# An antibody interface on a surface-adhesin E family protein

An aspartate lies among aromatic and aliphatic side chains on the strands of the target, a surface-adhesin E family protein from *Paraburkholderia dipogonis*. An antibody Fv was modelled against this site and mutated in successive trials, each compared with the reference, the best design so far. All structures and binding effects described here were computed, and none was measured in a laboratory.

Target sequence, possibly a single domain: MIKLAITLTLVGATQLAHAAEWELYSRGSDMSVFVATDRIVRNGDYVETWQKFIYDKPQRTGKKPYNYSIDQITVYCNPAGYALRLHSITYYTKGGNSVDSISGDGPWENIVPDSIAEGVVTRVCRQ

Starting design: VH: EVQLVESGGGLVQPGGSLRLSCAASGFLFSRATMHWVRQAPGKGLEWVASIFLPFDKKYYADSVKGRFTISADTSKNTAYLQMNSLRAEDTAVYYCARDKNLAAPKTSDGFEYWGQGTLVTVSS VL: DIQMTQSPSSLSASVGDRVTITCRASQSIDDDLAWYQQKPGKAPKLLIYSASTLLSGVPSRFSGSRSGTDFTLTISSLQPEDFATYYCQQYNLDTGLVTFGQGTKVEIK

Computed backbone of the complex, before any changes:
Amino acid sequence: MIKLAITLTLVGATQLAHAAEWELYSRGSDMSVFVATDRIVRNGDYVETWQKFIYDKPQRTGKKPYNYSIDQITVYCNPAGYALRLHSITYYTKGGNSVDSISGDGPWENIVPDSIAEGVVTRVCRQ
Amino acid sequence: EVQLVESGGGLVQPGGSLRLSCAASGFLFSRATMHWVRQAPGKGLEWVASIFLPFDKKYYADSVKGRFTISADTSKNTAYLQMNSLRAEDTAVYYCARDKNLAAPKTSDGFEYWGQGTLVTVSS
Amino acid sequence: DIQMTQSPSSLSASVGDRVTITCRASQSIDDDLAWYQQKPGKAPKLLIYSASTLLSGVPSRFSGSRSGTDFTLTISSLQPEDFATYYCQQYNLDTGLVTFGQGTKVEIK
Repeated sequence: MIKLAITLTLVGATQLAHAAEWELYSRGSDMSVFVATDRIVRNGDYVETWQKFIYDKPQRTGKKPYNYSIDQITVYCNPAGYALRLHSITYYTKGGNSVDSISGDGPWENIVPDSIAEGVVTRVCRQ
Repeated sequence: EVQLVESGGGLVQPGGSLRLSCAASGFLFSRATMHWVRQAPGKGLEWVASIFLPFDKKYYADSVKGRFTISADTSKNTAYLQMNSLRAEDTAVYYCARDKNLAAPKTSDGFEYWGQGTLVTVSS
Repeated sequence: DIQMTQSPSSLSASVGDRVTITCRASQSIDDDLAWYQQKPGKAPKLLIYSASTLLSGVPSRFSGSRSGTDFTLTISSLQPEDFATYYCQQYNLDTGLVTFGQGTKVEIK
């Protein structure tokens, strides 16, 4: 007696985007900072990715509260002088709703030893 | 503990220049909004300038626009006020302050932390 | 520019008195108003933000209220340490500009 097994493949489920992989790289006095390790785009010494700030206390922009923010960043991965630049910040409620954003080209900021940003270098820059 | 320490005050002649420093510690400086506020002897508080550090956005009182420049060096956790073309009416104690809100581009919840001030005297 | 008219410029009061200080904005500022206390030779100290929210650690005898463009700081029962100068401050969301009121000196009677 041969049983015919029907195998259903989950082809439709492969269409869903997956959440970014956030790695904690620094802890300030009132927030934690993470970098997206699976969203890295390299262009020579420049590395584009995202960082997330999770604040210990609720913050606000105008009248709207937010609990975390996500930055679009570029890291300059040259051992002669590492640097970081912001391109945007998007602000989110605890439930993940965007409440505000700001875009622009921030200044290049040097990454110095023992700064909050130093941990990003070891996560996204090649040795 | 949050600390703000101003320095660089002193006696300067009219038309001269001076740079004030505000050394910050105990908080994430690069995500803060920093302010300069002055108080002439026996007078009230006057806001001078602000900087939203994440995007280097700068704001100035009309009385100082074109003469004063607010800036910061996040690698040194220090804000600056470059004061050029000084006038007698610029004589004041200059305070630096940090906004209560962190990383908020469109609001202020008042200035929660203040330094003890540095005196600038503009006199012949 | 938004002007803040603070009144009175000074007042005399006794310990235990109820004290009220008023700021009027020249145009709507929503709740974007703060109150400060300053003692001679000291930096200002934030008391109240968002018109009525008491900063943590500030005594509950301090309160703030709003009616339209009129803002009031109230000290329900004046204490010896409350003799100081008080300032209101507005923040303009559209311009990023800040304006202080002229101040109110609270003196012992």

Numbering is sequential along each chain, and residues without a heavy-chain or light-chain label belong to the target. The aspartate, D71, initially formed a salt bridge with heavy-chain R31.

## The strand face and its borders

The first trial made heavy-chain F55T in CDR-H2, where phenylalanine lay against L86, H87, S88, I89, I102 and G104. The mutation was predicted to make the binder less sticky toward the target. Threonine only grazed I102 and the pose shifted, suggesting that it was too short to cover this largely nonpolar patch.

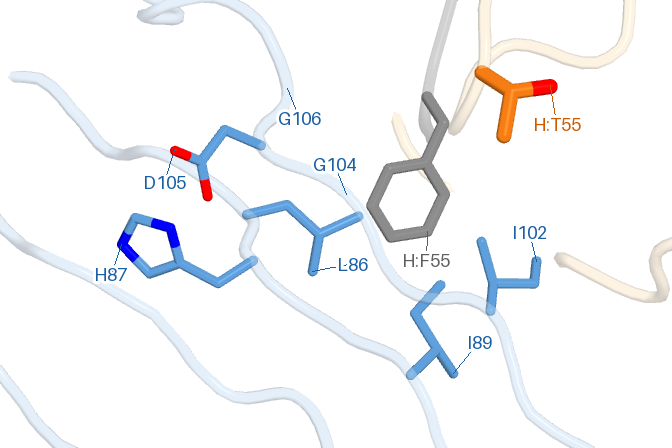
Heavy-chain F55T near L86, H87, I89 and I102, with the old side chain gray, the new one orange and target residues blue. Here and below, any dashes link polar atoms that lie close in one sampled model; a bond that most other predictions lack is treated as absent in the text.

Heavy-chain K57A+A103L+D109Q replaced a lysine that brushed I102, an alanine whose backbone hydrogen-bonded to Y91, and an aspartate paired with R60. The computed effect on binding was strongly unfavorable. No reliable pose emerged, so the loss could not be traced to any contact or single mutation.

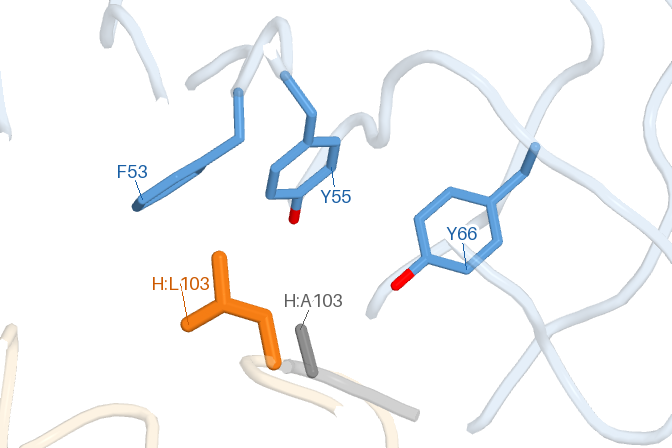
Heavy-chain A103L with the target's F53, Y55 and Y66.

Heavy-chain L102E changed a CDR-H3 residue whose backbone hydrogen-bonded to Q59 and Y66. By the model's reckoning, the variant was a stronger binder, and it became the reference. Glutamate kept the Y66 bond but approached the like charge of the target's D30, so the contacts did not explain the gain.

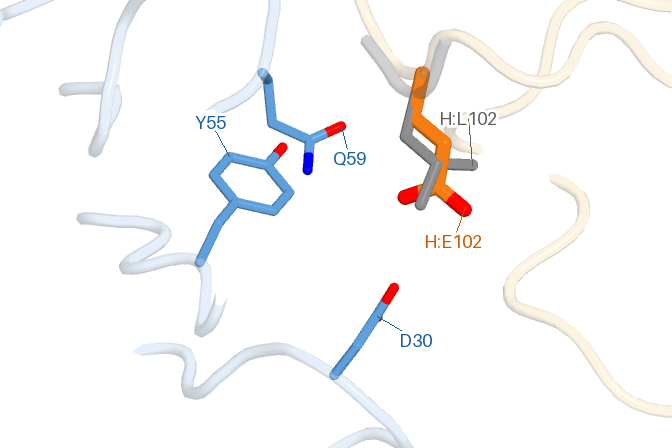
Heavy-chain L102E with the target's D30, Y55 and Q59.

Heavy-chain S30V+T107I was combined with light-chain V98I. The serine had skimmed E109, the threonine had touched R60 and T61 and hydrogen-bonded to the G62 backbone, and the valine had no stable contact. Together the mutations lowered the predicted stickiness. None of the new residues engaged the target steadily, the pose moved, and light-chain D32 lost its salt bridge to K63. A weakened hold on the R60–K63 stretch may have been responsible.

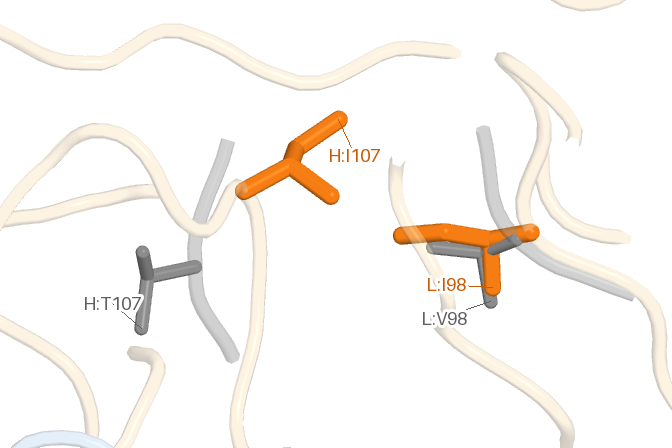
Heavy-chain T107I and light-chain V98I, with the old binder laid onto the new pose and no target residue close enough to draw.

Heavy-chain S30R altered the same serine beside E109. The computed call on binding was neutral, and the reference was retained. Arginine reached Y25, Q51, F53, L84, L86 and A117, but perhaps too lightly to matter.

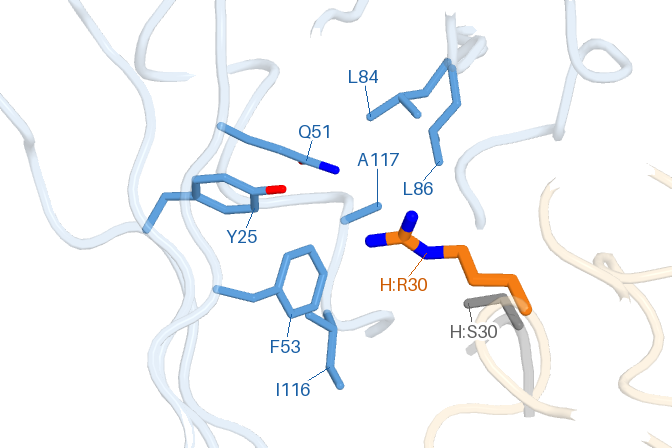
Heavy-chain S30R among Y25, Q51, F53, L84, L86 and A117.

Heavy-chain F52L removed a ring in slight contact with Y91 and I102. The model judged this variant a weaker binder. Leucine brushed only I102, and CDR-H3 lost contacts with R60 and T61, suggesting that the ring helped position that neighboring loop.

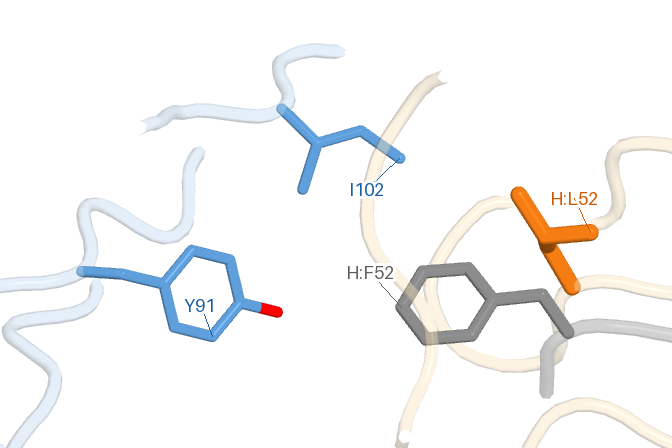
Heavy-chain F52L beside Y91 and I102.

## The basic edge and the adjoining strands

Light-chain D32T replaced an aspartate that formed salt bridges with both R60 and K63. It rendered the binder less sticky in the prediction. Threonine scarcely reached R60, and the loss of a negative charge facing two basic side chains was the likely cause.

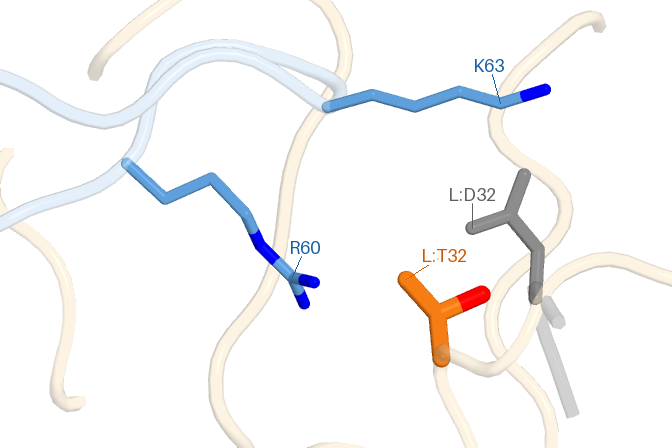
Light-chain D32T with R60 and K63.

Heavy-chain F52T+K57R was tested with light-chain D30G. The phenylalanine had grazed Y91 and I102, the lysine had grazed I102, and the aspartate had paired with K63. The predicted effect was strongly unfavorable. Arginine hydrogen-bonded to the S103 backbone, but threonine and glycine made no lasting contact, and CDR-H3 lost interactions with R60 and G62. These losses probably outweighed the new bond, though their individual shares were unknown.

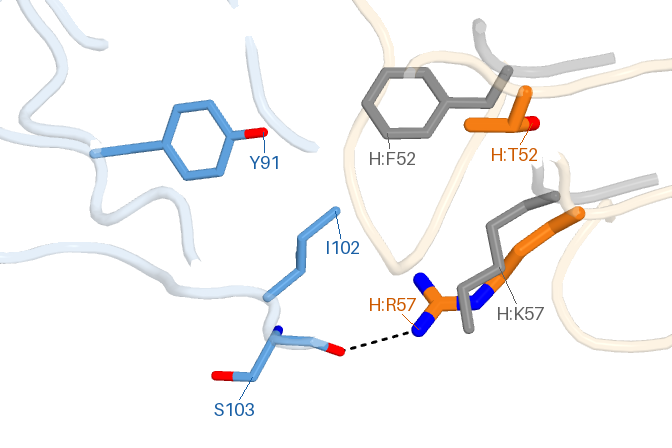
Heavy-chain F52T+K57R near Y91, I102 and S103.

Heavy-chain S30Y+R31Y was joined by light-chain D32W. The serine had lain near E109; the arginine had touched F53, hydrogen-bonded to S69 and paired with D71; and the aspartate had bridged R60 and K63. In the model, this was a weaker binder. Heavy-chain Y30 packed against L84, L86 and E109, heavy-chain Y31 covered F53, L86 and I89 and hydrogen-bonded to D71, and the tryptophan rested on R60. The added packing apparently did not repay the lost salt bridges, even with a new one between light-chain D31 and R60.

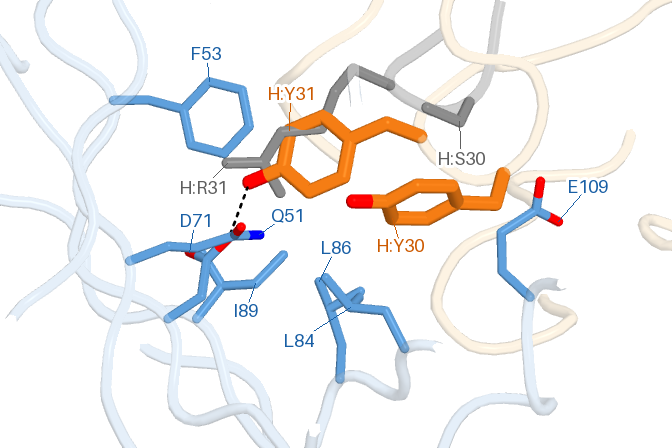
Heavy-chain S30Y+R31Y with F53, D71, L84, L86, I89 and E109.

Heavy-chain F55P returned to the ring covering L86 through I89, I102, G104 and G106. Predicted stickiness fell. Proline retained only I102 and the pose shifted, again suggesting that this position needed reach.

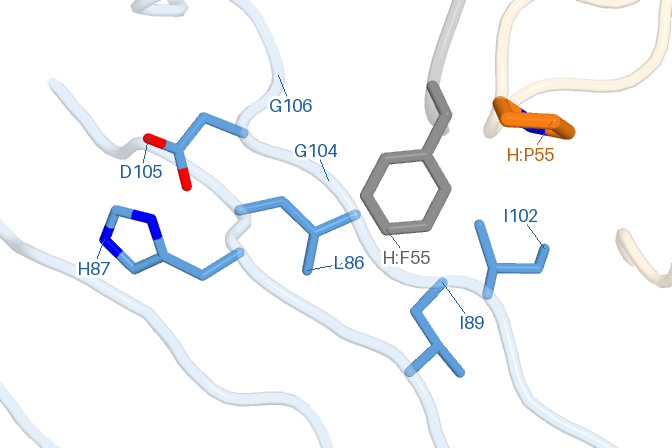
Heavy-chain F55P near L86, H87, I89, I102 and G104.

Heavy-chain D109Y changed the CDR-H3 aspartate paired with R60. Its computed effect on binding was unfavorable. Tyrosine packed against R60 and hydrogen-bonded to its backbone, while heavy-chain F55 lost L86 and S88. The lost charge may have mattered, or the bulky ring may have disturbed the wider fit.

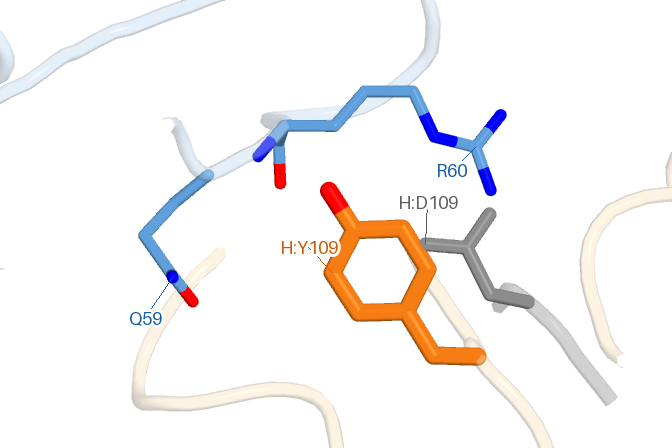
Heavy-chain D109Y beside Q59 and R60.

## The glycine turn and the nonpolar patch

Heavy-chain T107H replaced the threonine that touched R60 and T61 and hydrogen-bonded to the G62 backbone. The model rated the variant a stronger binder, and it became the reference. Histidine lay against T61 and G62, while heavy-chain F52, F55 and A103 gained packing on I102, S103 and Y91, respectively. Better seating on the strands may have offset the loss of the salt bridge between heavy-chain D109 and R60, which was evidently dispensable here.

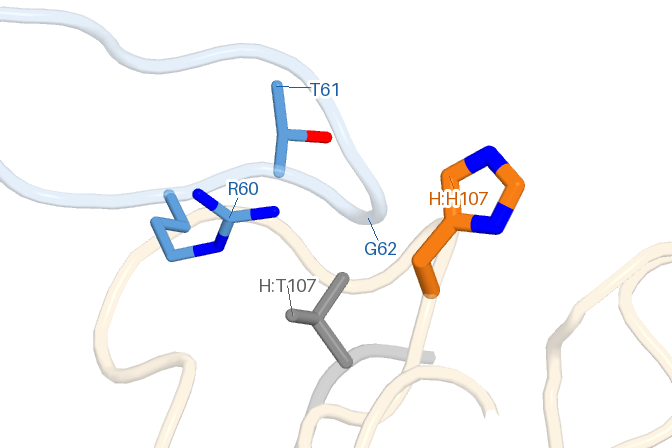
Heavy-chain T107H with R60, T61 and G62.

Heavy-chain S30L+F55L was combined with light-chain S52D. Neither serine had a steady contact, whereas the phenylalanine covered L86 through I89 and I102 through G104. The combination made the binder stickier in the prediction, and all three mutations were carried forward. Heavy-chain L30 remained unengaged, heavy-chain L55 kept the patch except for S88 and I89, and light-chain D52 formed a salt bridge with K63. Heavy-chain F52 now reached I89, and heavy-chain R31 hydrogen-bonded to Y55. Both the new charge pair and the repacking could have contributed.

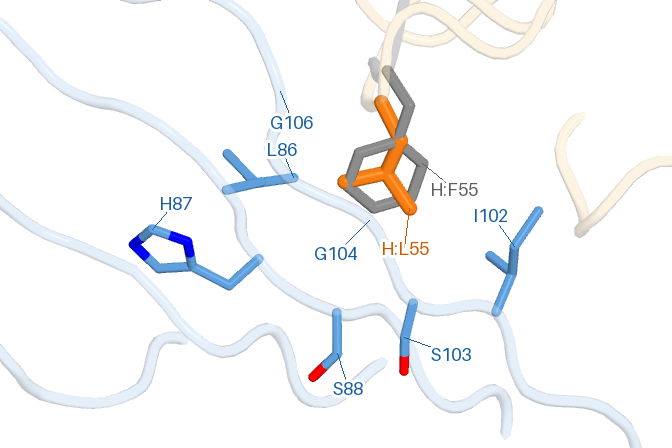
Heavy-chain F55L with L86, H87, S88, I102, S103 and G104.

Heavy-chain L55F reverted only the leucine lying on L86, H87 and I102 through G104. The computed call was unfavorable, which isolated a benefit of leucine in this background. Phenylalanine regained S88 and I89, but heavy-chain F52 lost I89, heavy-chain K57 lost I102, and heavy-chain R31 lost its bond to Y55. Leucine seemed large enough to cover the patch, unlike threonine or proline, while leaving room for its neighbors.

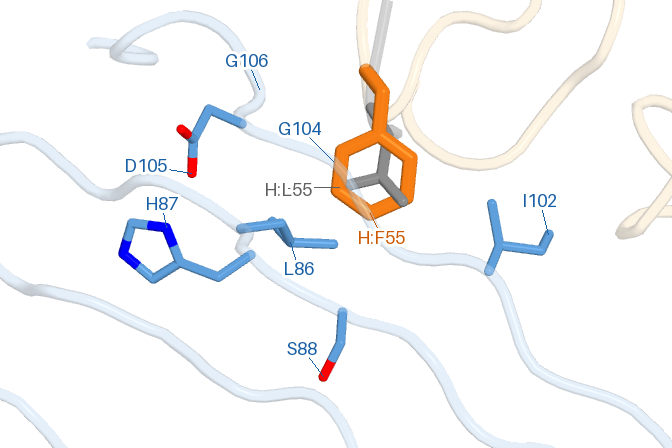
Heavy-chain L55F with L86, H87, S88, I102 and G104.

## The acidic rim and the tyrosine cluster

Heavy-chain L53D altered a leucine in marginal contact with P107. By the model's reckoning, the variant was a far weaker binder. Aspartate sat close to E109, and heavy-chain L28, F52 and P54 lost packing on F53, I102 and I89, respectively. Repulsion between the acids probably unsettled the surrounding interface.

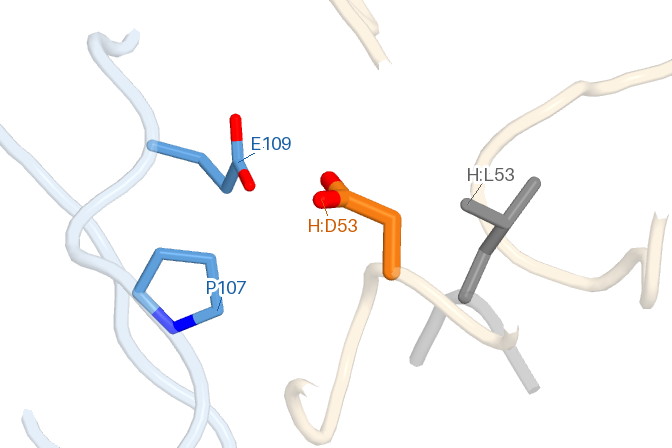
Heavy-chain L53D beside P107 and E109.

Heavy-chain A103E replaced an alanine nestled against T61, Y66 and Y91, with a backbone hydrogen bond to Y66. It was predicted to reduce stickiness. Glutamate packed against and hydrogen-bonded to Y55 and Y91, but no longer engaged T61 or Y66, and heavy-chain R31 lost its Y55 bond. The space probably suited a small, uncharged residue better.

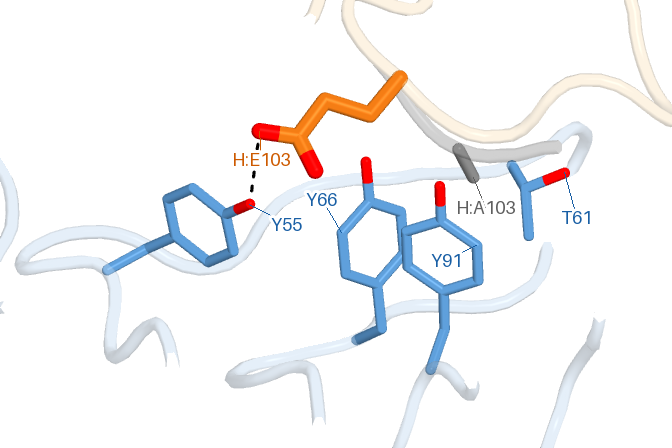
Heavy-chain A103E among Y55, T61, Y66 and Y91.

Heavy-chain N101H changed an asparagine that touched and hydrogen-bonded to T61. The predicted effect on binding was unfavorable. Histidine packed on Q59 instead, and heavy-chain A103 lost its hold on T61 and Y66, suggesting that the compact amide had anchored this part of CDR-H3.

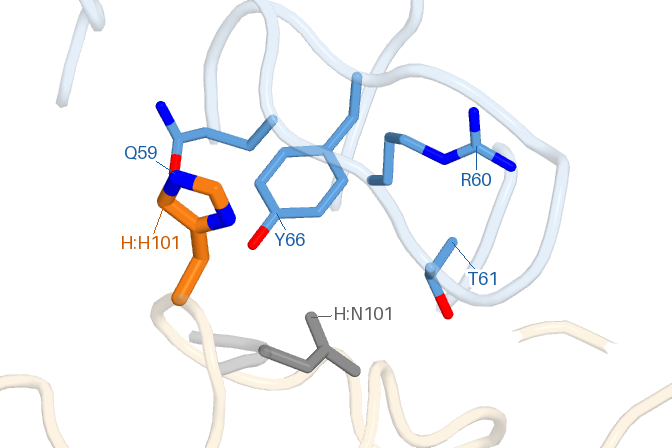
Heavy-chain N101H with Q59, R60, T61 and Y66.

## The interface as a whole

The best design carried heavy-chain S30L+F55L+L102E+T107H and light-chain S52D. It was predicted to bind far better than the starting design, with a confidently modelled interface.

Final design: VH: EVQLVESGGGLVQPGGSLRLSCAASGFLFLRATMHWVRQAPGKGLEWVASIFLPLDKKYYADSVKGRFTISADTSKNTAYLQMNSLRAEDTAVYYCARDKNEAAPKHSDGFEYWGQGTLVTVSS VL: DIQMTQSPSSLSASVGDRVTITCRASQSIDDDLAWYQQKPGKAPKLLIYSADTLLSGVPSRFSGSRSGTDFTLTISSLQPEDFATYYCQQYNLDTGLVTFGQGTKVEIK

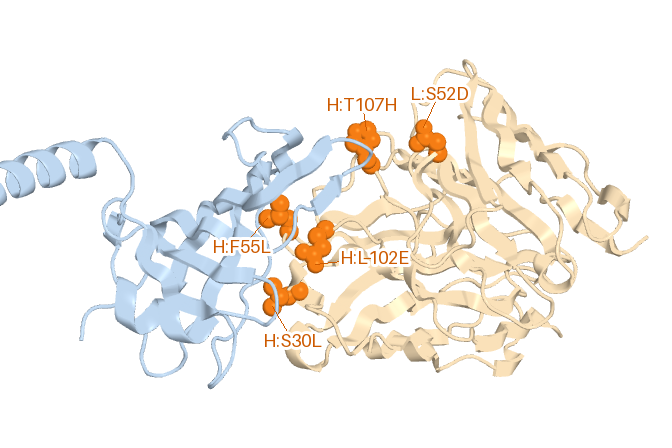
The final complex, with the target pale blue, the binder pale orange and side chains that differ from the start shown as orange spheres.

On the strands, the predictions favored nonpolar side chains that fitted together: heavy-chain L55 over L86, H87 and I102, and aromatic heavy-chain F52 over I89 and I102. Heavy-chain L28 on F53 and I116, and the salt bridges from heavy-chain R31 to D71 and heavy-chain K106 to D100, also carried the modelled interface, although none was tested alone.

In CDR-H3, they favored a compact polar residue at heavy-chain 101 to bond with T61, and a small one at 103 among the tyrosines. Glutamate was preferred at heavy-chain 102, where it finally hydrogen-bonded to Y55, as was histidine at 107, despite no clear contact in the final model. The basic edge suited light-chain aspartates, with those at 31 and 52 ultimately pairing with K63.

The predictions argued against an acid at heavy-chain 53 beside E109, a short side chain at heavy-chain 55, larger replacements at heavy-chain 101, 103 or 109, and removal of the charge at light-chain 32. Extra contacts at one position were a poor guide when they came at the expense of its neighbors.